# Mutations in a minibinder against a YCII-related domain-containing protein

Target, a YCII-related domain-containing protein: MPQYLIAFNDEWVQEHTPEELVQKSKASMAVLDEMKQAGVFVFADGGIDASTAICNVRAKDGEPVFCDGPYVETKEHLGGFTVIQAPDDESARYWAGRVAVALDWPQEVHRFPGPRRPEAVDGTNAASRS

Starting minibinder: SGKNPNSPKAKRLKKELKQLLKVAEDQLEELKKKGDSDSISEDEYFEVFDQIQELKDIADYHELDEDELEEMIKIVYLIIRYLMFK

A model of the two together, with the target as the first chain:
């Protein structure tokens, strides 16, 4: 079953009043509960910003080089994500839409690459499966 | 002084901080009431509970300037977002 990343950057999150956050929290928790009940929930965290970046690291002459905080060239920073497993892209779009409505801030959806099948040829093996 | 803890802005930020701490507390207790370890574990619950109590103590008993209040508001906001995804 394919896995999907439903992610947002911290900079996409609009300012909200405490009252709005109460409603968004209830709506978000309900969507996640439905995901768990449906067996599609894998993992999530929405409390990430630049300050949660403990370091950035790159290679130099075969050795790791660590610097504090987020990578300096980054203009937008990871804010959070939900990982799900769903049977197809349409199902993943459904769940991502539920998340985006509940939170009222944008989400970006990626399918993690799994084992790929050759679809370039209308092969008999693919056509013979029921 | 540029960063007066008793400025009108600092007073508004302190009020907002306390409101957000209440939101975080209520959110955490709602997750605990579910009794579902898949939502929040006992260790996670107490870790977040202790963090919220520490922030409340700072908000109640320390003089914080506008910059410090804005920083604390972001920390609490991230706790709320963290709990939204539990």
């Amino acid at each position: 079953m394919p896995q999907y990343l439903i992610a947002f950057n911290d900079e996409w999150v609009q300012e909200h009043t405490p009252e709005e956050l109460v409603q968004k929290s209830k709506a978000s928790m309900a969507v996640l509960d439905e995901m768990k009940q449906a067996g599609v929930f894998v993992f999530a965290d929405g409390g990430i910003d630049a300050s949660t970046a403990i370091c950035n690291v790159r290679a130099k002459d075969g050795e790791p080089v660590f610097c504090d905080g987020p990578y300096v060239e980054t203009k937008e920073h990871l804010g959070g994500f939900t990982v799900i497993q769903a049977p197809d892209d349409e199902s993943a779009r459904y769940w991502a839409g539920r998340v985006a409505v509940a939170l009222d801030w944008p989400q970006e959806v990626h399918r993690f690459p799994g084992p790929r099948r050759p679809e370039a040829v209308d092969g008999t093996n693919a056509a013979s499966r029921s | 002084s540029g960063k007066n803890p008793n400025s009108p802005k600092a007073k508004r930020l302190k009020k907002e901080l306390k409101q957000l701490l209440k939101v975080a507390e209520d959110q955490l207790e709602e997750l605990k009431k579910k009794g579902d370890s898949d939502s929040i574990s006992e260790d996670e619950y107490f870790e977040v509970f202790d963090q919220i109590q520490e922030l409340k103590d700072i908000a109640d008993y320390h003089e914080l300037d506008e910059d410090e209040l804005e920083e604390m508001i972001k920390i609490v906001y991230l706790i709320i977002r963290y709990l939204m995804f539990k």

All structures and changes in binding described here are computed predictions, not measurements.

## Trial 1: L20N/R81F

The binder mutant L20N/R81F ranks worse than the starting design, the initial reference. In helix 3, Arg81 forms a salt bridge with target Asp10 and hydrogen bonds to the target backbone at Gly46, Ile48 and Gly79. Phenylalanine packs against target Val13 and Trp105 but cannot supply these polar interactions. In helix 1, Asn20 only grazes target Pro18, where leucine packed, so either loss may contribute.

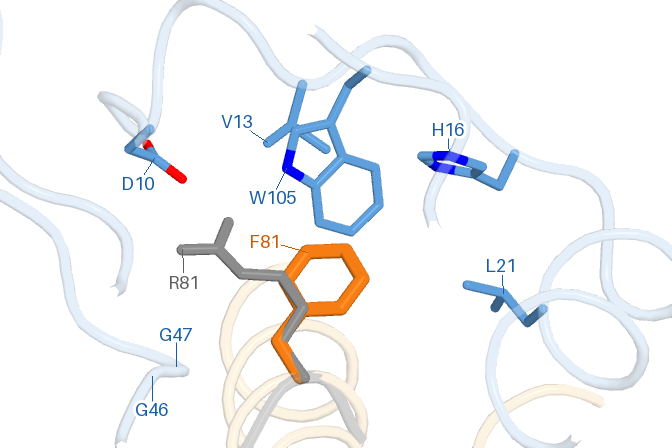
R81F, with the old side chain gray, the new one orange and target residues, including Asp10 and Trp105, blue. The close-ups each come from a single predicted structure, whose polar contacts are dashed; a bond that most other predictions lack is treated as absent in the text.

## Trial 2: R81Q/F85L

R81Q/F85L ranks far worse. No reliable binding pose emerges, so the new contacts are unknown. Glutamine lacks the charge that pairs with target Asp10, and leucine is smaller than the ring lying against target Phe8, Ala44 to Gly46 and Leu103, but their effects cannot be separated.

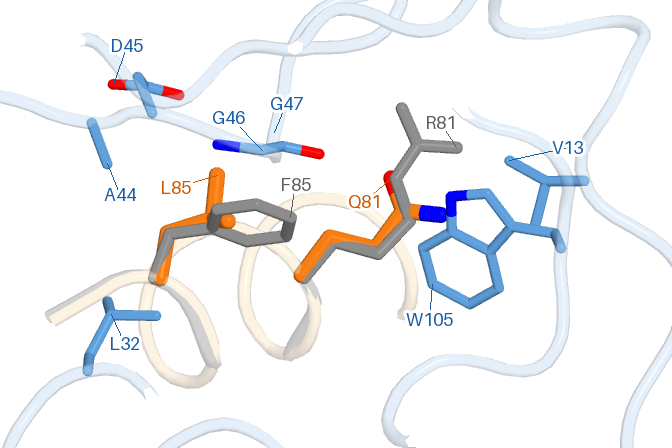
R81Q/F85L laid onto the reference pose, near target Asp45, Gly46 and Trp105.

## Trial 3: K86R

K86R leaves predicted binding essentially unchanged. The binder's terminal residue keeps its backbone hydrogen bond to target Lys36 and adds one to the backbone of target Ala44, without evident benefit.

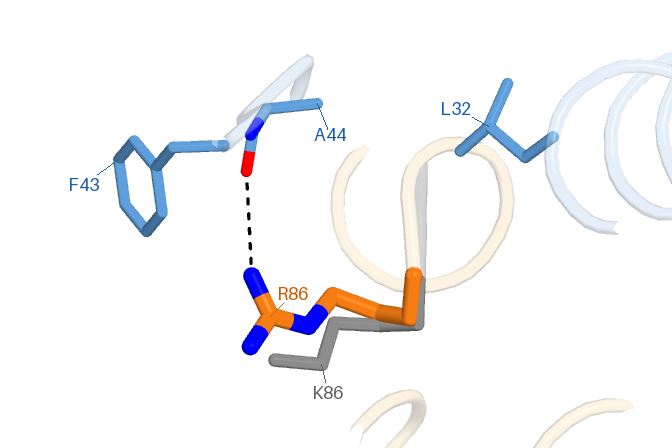
K86R beside target Leu32, Phe43 and Ala44.

## Trial 4: K74R

K74R ranks about level with the reference. Lysine and arginine at this helix 3 position both form salt bridges with target Asp10 and Asp49, suggesting that either positive group serves.

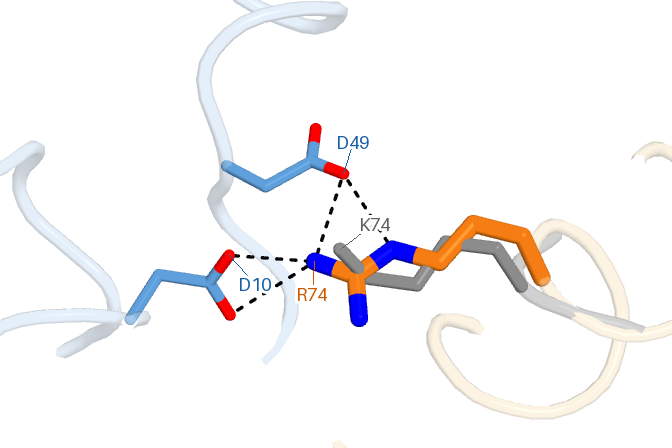
K74R with target Asp10 and Asp49.

## Trial 5: L78M/M84V

With L78M/M84V, predicted binding is greatly reduced, and the binder cannot be placed with confidence. In the reference, Leu78 rests on target Gly47 and Asp49, and Met84 on target Lys24 and Ser25. Short, branched valine may lose reach and suit helix 3 poorly, although neither mutation is tested alone.

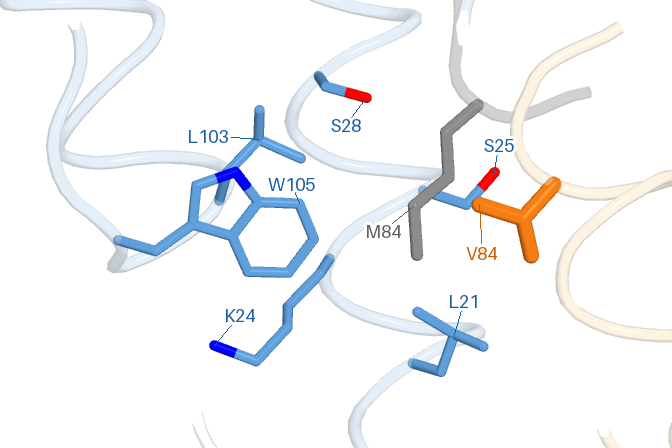
M84V among target Lys24, Ser25, Ser28 and Trp105.

## Trial 6: E42D/K74R

E42D/K74R makes no appreciable difference to the ranking. Binder position 42, in helix 2, has no persistent target contact with either acid, and Arg74 again preserves the salt bridges to target Asp10 and Asp49.

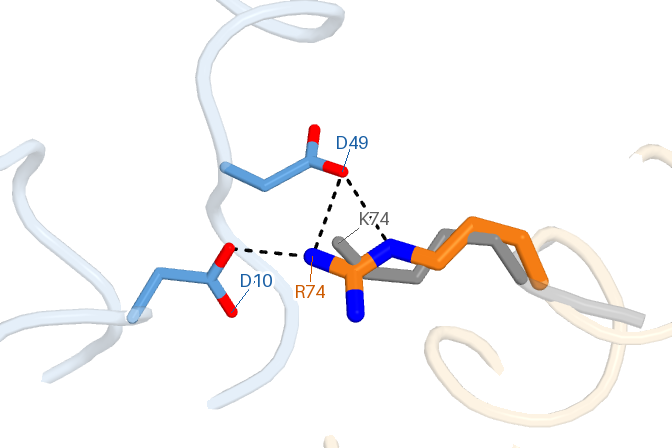
K74R in the double mutant, beside target Asp10 and Asp49.

## Trial 7: Y82K

Y82K ranks better and becomes the reference. Tyr82 in helix 3 merely packs against Asp45 on a target strand, whereas lysine forms a salt bridge with it. Complementing that negative charge is the likely source of the gain.

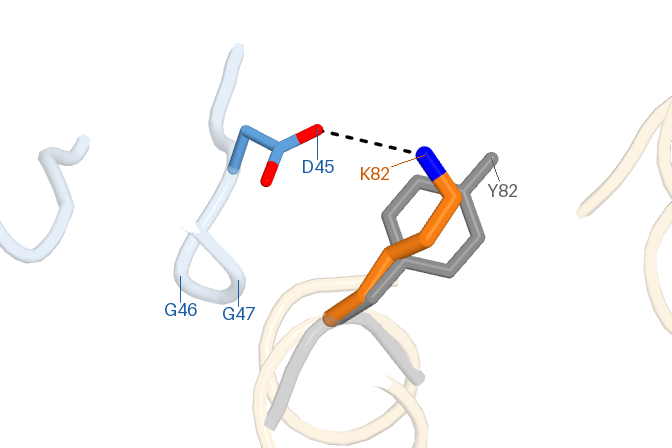
Y82K next to target Asp45, Gly46 and Gly47.

## Trial 8: Y77Q/F85N

Predicted binding is reduced by Y77Q/F85N. Gln77 loses the tyrosine's packing against target Leu21 and its hydrogen bond to the target His16 backbone. Asn85 retains target Asp45 and Gly46 but leaves Phe8, Ala44 and Leu103, a hydrophobic surface probably ill suited to a small amide. Binder Arg81 also loses some hydrogen bonds to the target backbone.

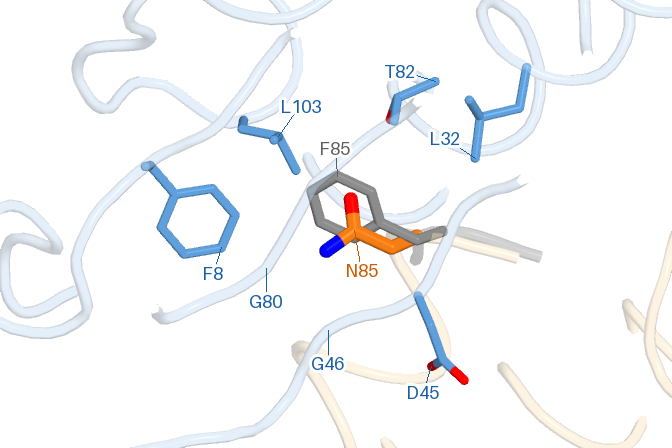
F85N with target Phe8, Asp45, Gly46 and Leu103.

## Trial 9: K86R

Added to the Y82K reference, K86R again ranks about the same. Arginine now gains a salt bridge with target Asp45 as well as the hydrogen bond to target Ala44. Binder Lys82 already pairs with that aspartate, which may limit the value of another charge.

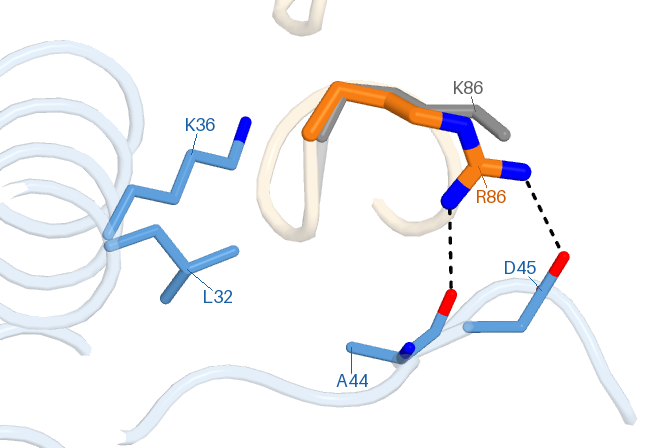
K86R near target Lys36, Ala44 and Asp45.

## Trial 10: L78Y/R81Y

L78Y/R81Y sharply reduces predicted binding. Tyr78 hydrogen bonds to target Asp49 and Ser51, and Tyr81 to target His16. However, the bonds from Arg81 to the target backbone disappear, and target Asp10 loses its salt bridges to binder positions 74 and 81. The new hydroxyl contacts appear to be poor compensation.

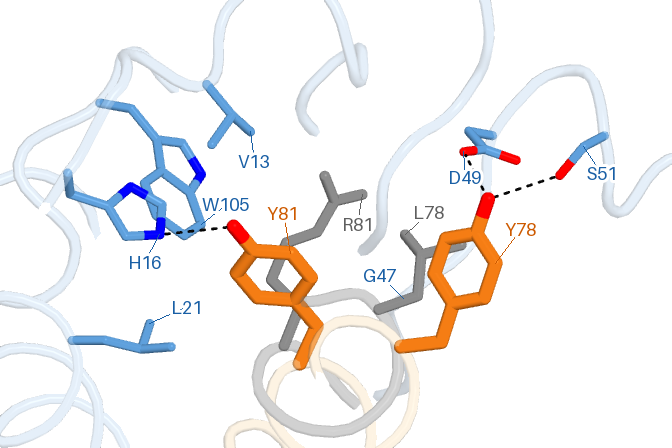
L78Y/R81Y among target His16, Asp49, Ser51 and Trp105.

## Trial 11: L83W

L83W ranks worse. Both side chains only brush target Met29, so direct contacts do not explain the result. Binder Lys74 loses its salt bridge with target Asp10, possibly an indirect effect of the bulky indole on helix 3.

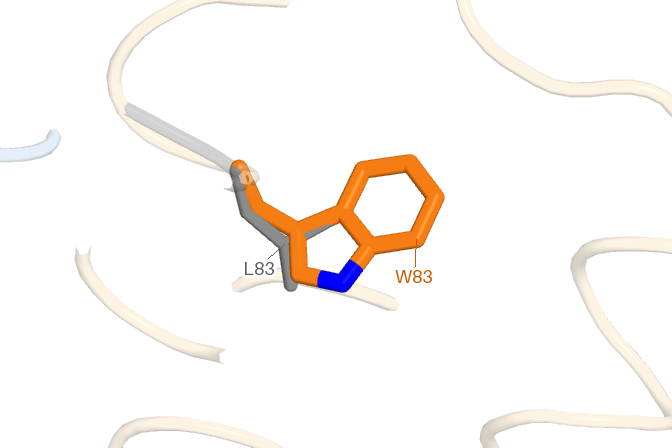
L83W, with no target residue close enough to be drawn.

## Trial 12: Y77R/F85L

Y77R/F85L improves predicted binding, and both mutations are carried forward. Arg77 keeps the hydrogen bond to the target His16 backbone but leaves Leu21, while Leu85 retains only target Phe8 and Asp45. Binder Met84 gains packing against target Ser28, Leu103 and Trp105. This may outweigh the lost contacts, which include some Arg81 hydrogen bonds, but neither mutation can be credited alone.

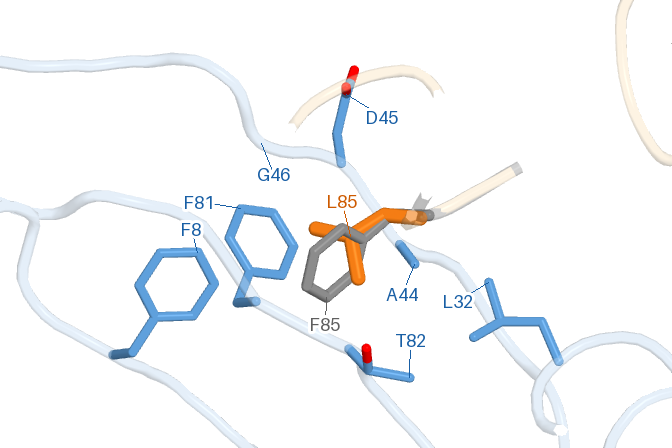
F85L beside target Phe8, Ala44 and Asp45.

## Trial 13: E30I/L78N

Predicted binding holds roughly steady with E30I/L78N. Ile30 in helix 1 lies against target Met29 as glutamate did. Asn78 stays on target Gly47 and trades packing against target Asp49 for a hydrogen bond, apparently an even exchange.

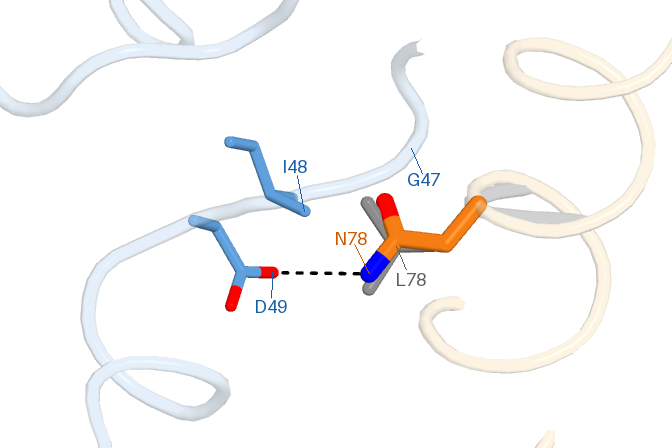
L78N with target Gly47, Ile48 and Asp49.

## Trial 14: L20G/R77F

L20G/R77F ranks worse than the reference. Gly20 gives up most contact with target Pro18. Phe77 packs against target Pro18 and Leu21, but its ring cannot hydrogen bond to the target His16 backbone. Either loss could account for the decline.

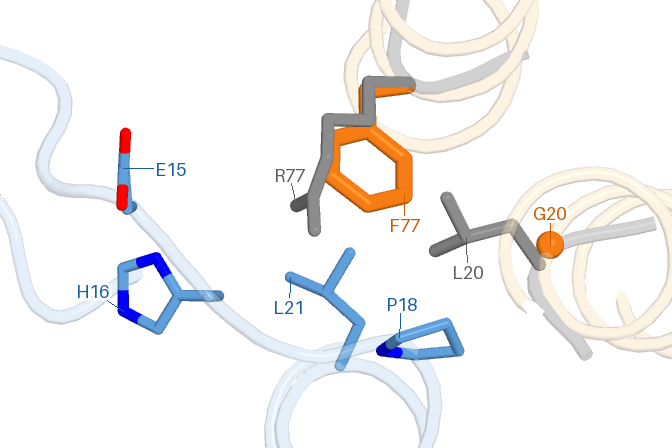
L20G/R77F near target Glu15, His16, Pro18 and Leu21.

## Trial 15: E16L/D26G

E16L/D26G ranks better and is adopted as the reference. In helix 1, Leu16 packs against target Pro18, which glutamate scarcely reached, while position 26 has no lasting target contact before or after. Binder Val23, Gln27 and Ser39 gain contacts with target Val22, Met29 and Lys36, respectively. Covering the nonpolar proline ring plausibly helps, though D26G may also contribute.

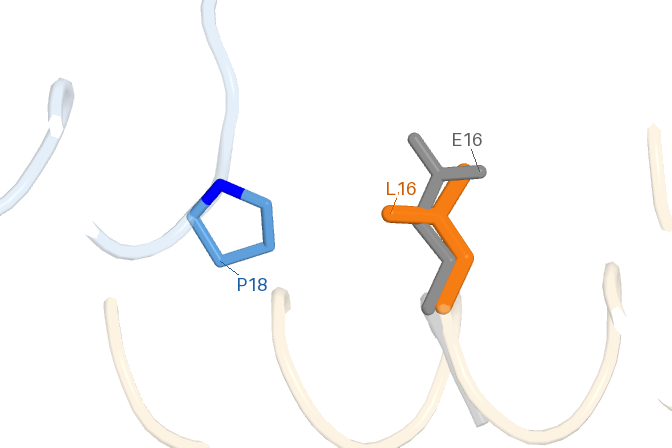
E16L beside target Pro18.

## Trial 16: Q19N/K34M

A large reduction in predicted binding follows Q19N/K34M, and the pose is too uncertain to assign contacts. Asparagine shortens a helix 1 side chain that rested on target Pro18, and methionine removes the charge paired with target Asp33. Either change might loosen this helix from the target.

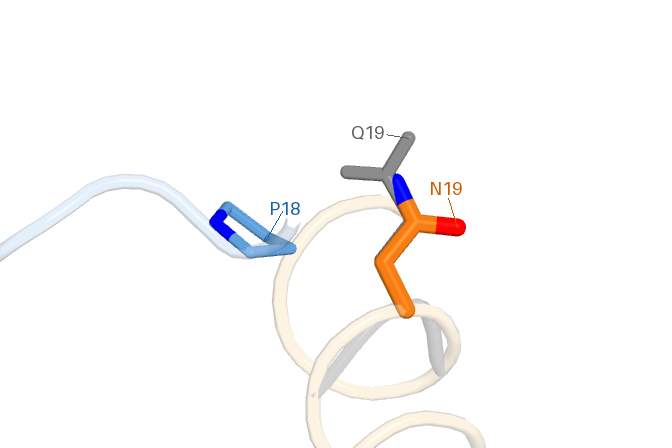
Q19N laid onto the reference pose, beside target Pro18.

## Trial 17: L78Q/L85K

L78Q/L85K ranks far worse and yields no dependable pose. Both mutations replace helix 3 leucines with polar residues. Since asparagine was tolerated at position 78, a charge facing target Phe8 from position 85 is the likelier cause, though this is not isolated.

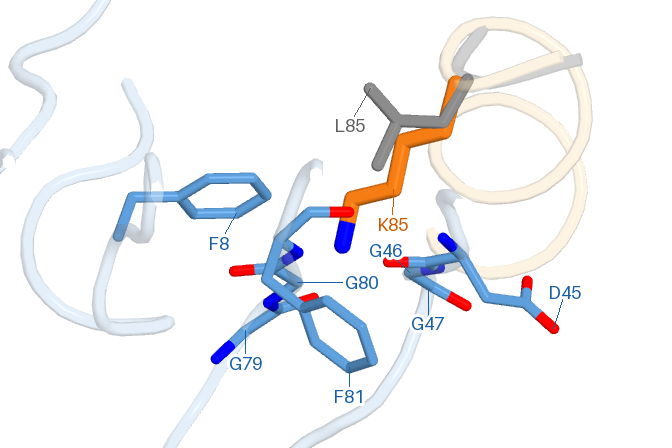
L85K laid onto the reference pose, near target Phe8 and Asp45.

## Trial 18: K74V/L85Y

With K74V/L85Y, the ranking is practically unchanged. Val74 forfeits the salt bridge with target Asp49, while Tyr85 recovers the broad aromatic packing that includes target Ala44, Gly46 and Leu103. Binder Arg81 also regains hydrogen bonds to the target backbone, so gains and losses may cancel.

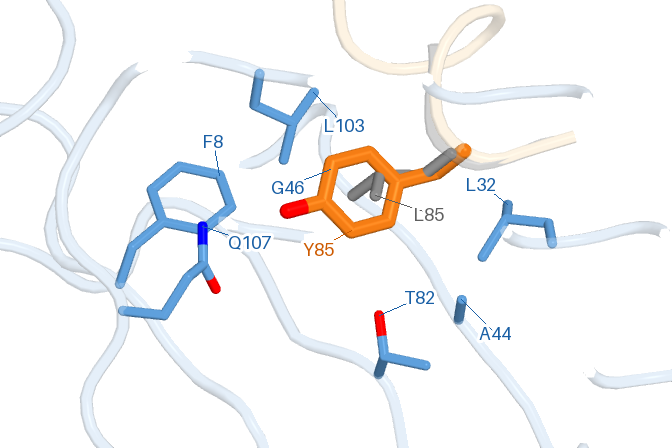
L85Y among target Phe8, Ala44, Gly46 and Leu103.

## Trial 19: R77F/K86R

R77F/K86R reduces predicted binding. Phe77 meets target Leu21 but loses the packing against target Glu15 and the hydrogen bond to the target His16 backbone. Arg86 adds its bond to target Ala44. Because K86R alone was neutral on earlier references, R77F is the more probable cause.

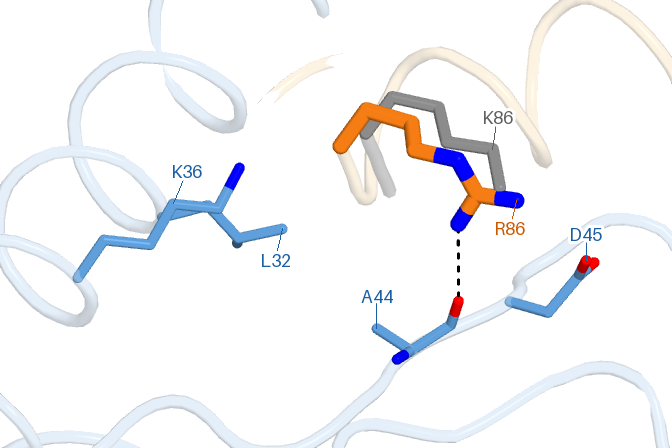
K86R in the double mutant, near target Lys36, Ala44 and Asp45.

## Final design: E16L/D26G/Y77R/Y82K/F85L

The best design combines the mutations of trials 7, 12 and 15. It ranks far better than the start, and its interface is predicted with confidence.

Final sequence: SGKNPNSPKAKRLKKLLKQLLKVAEGQLEELKKKGDSDSISEDEYFEVFDQIQELKDIADYHELDEDELEEMIKIVRLIIRKLMLK

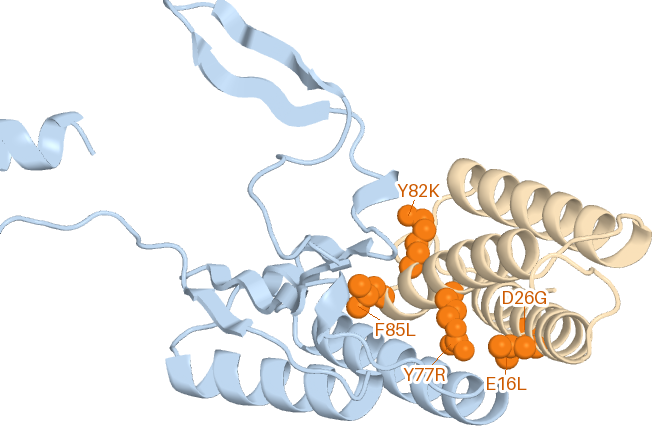
The final complex, with the target pale blue, the binder pale orange and side chains that differ from the start as orange spheres.

## What the predictions favor

Along binder helix 3, the predictions favor positive side chains facing the target's aspartates: Lys82 for Asp45, Arg81 for Asp10, and lysine or arginine at 74 for Asp49. Lys82 is the only gain isolated by a single mutation. Every replacement of Arg81 ranks worse or far worse, though always alongside another mutation.

Binder position 77 appears to need a long hydrogen bond donor, arginine or tyrosine, that reaches the target His16 backbone. Position 85 suits leucine or an aromatic ring against target Phe8, and Met84 supplies reach toward target Leu103 and Trp105. On helix 1, the favored design surrounds target Pro18 with Leu16, Gln19, Leu20 and Val23, and pairs Lys34 with target Asp33.

The predictions disfavor tryptophan at binder position 83 and, on the less certain evidence of paired mutations, phenylalanine or glutamine at 77, asparagine or lysine at 85, shorter side chains at 19, 20 and 84, and loss of the charge at 34. Extra polar contacts from the terminal residue bring no predicted benefit.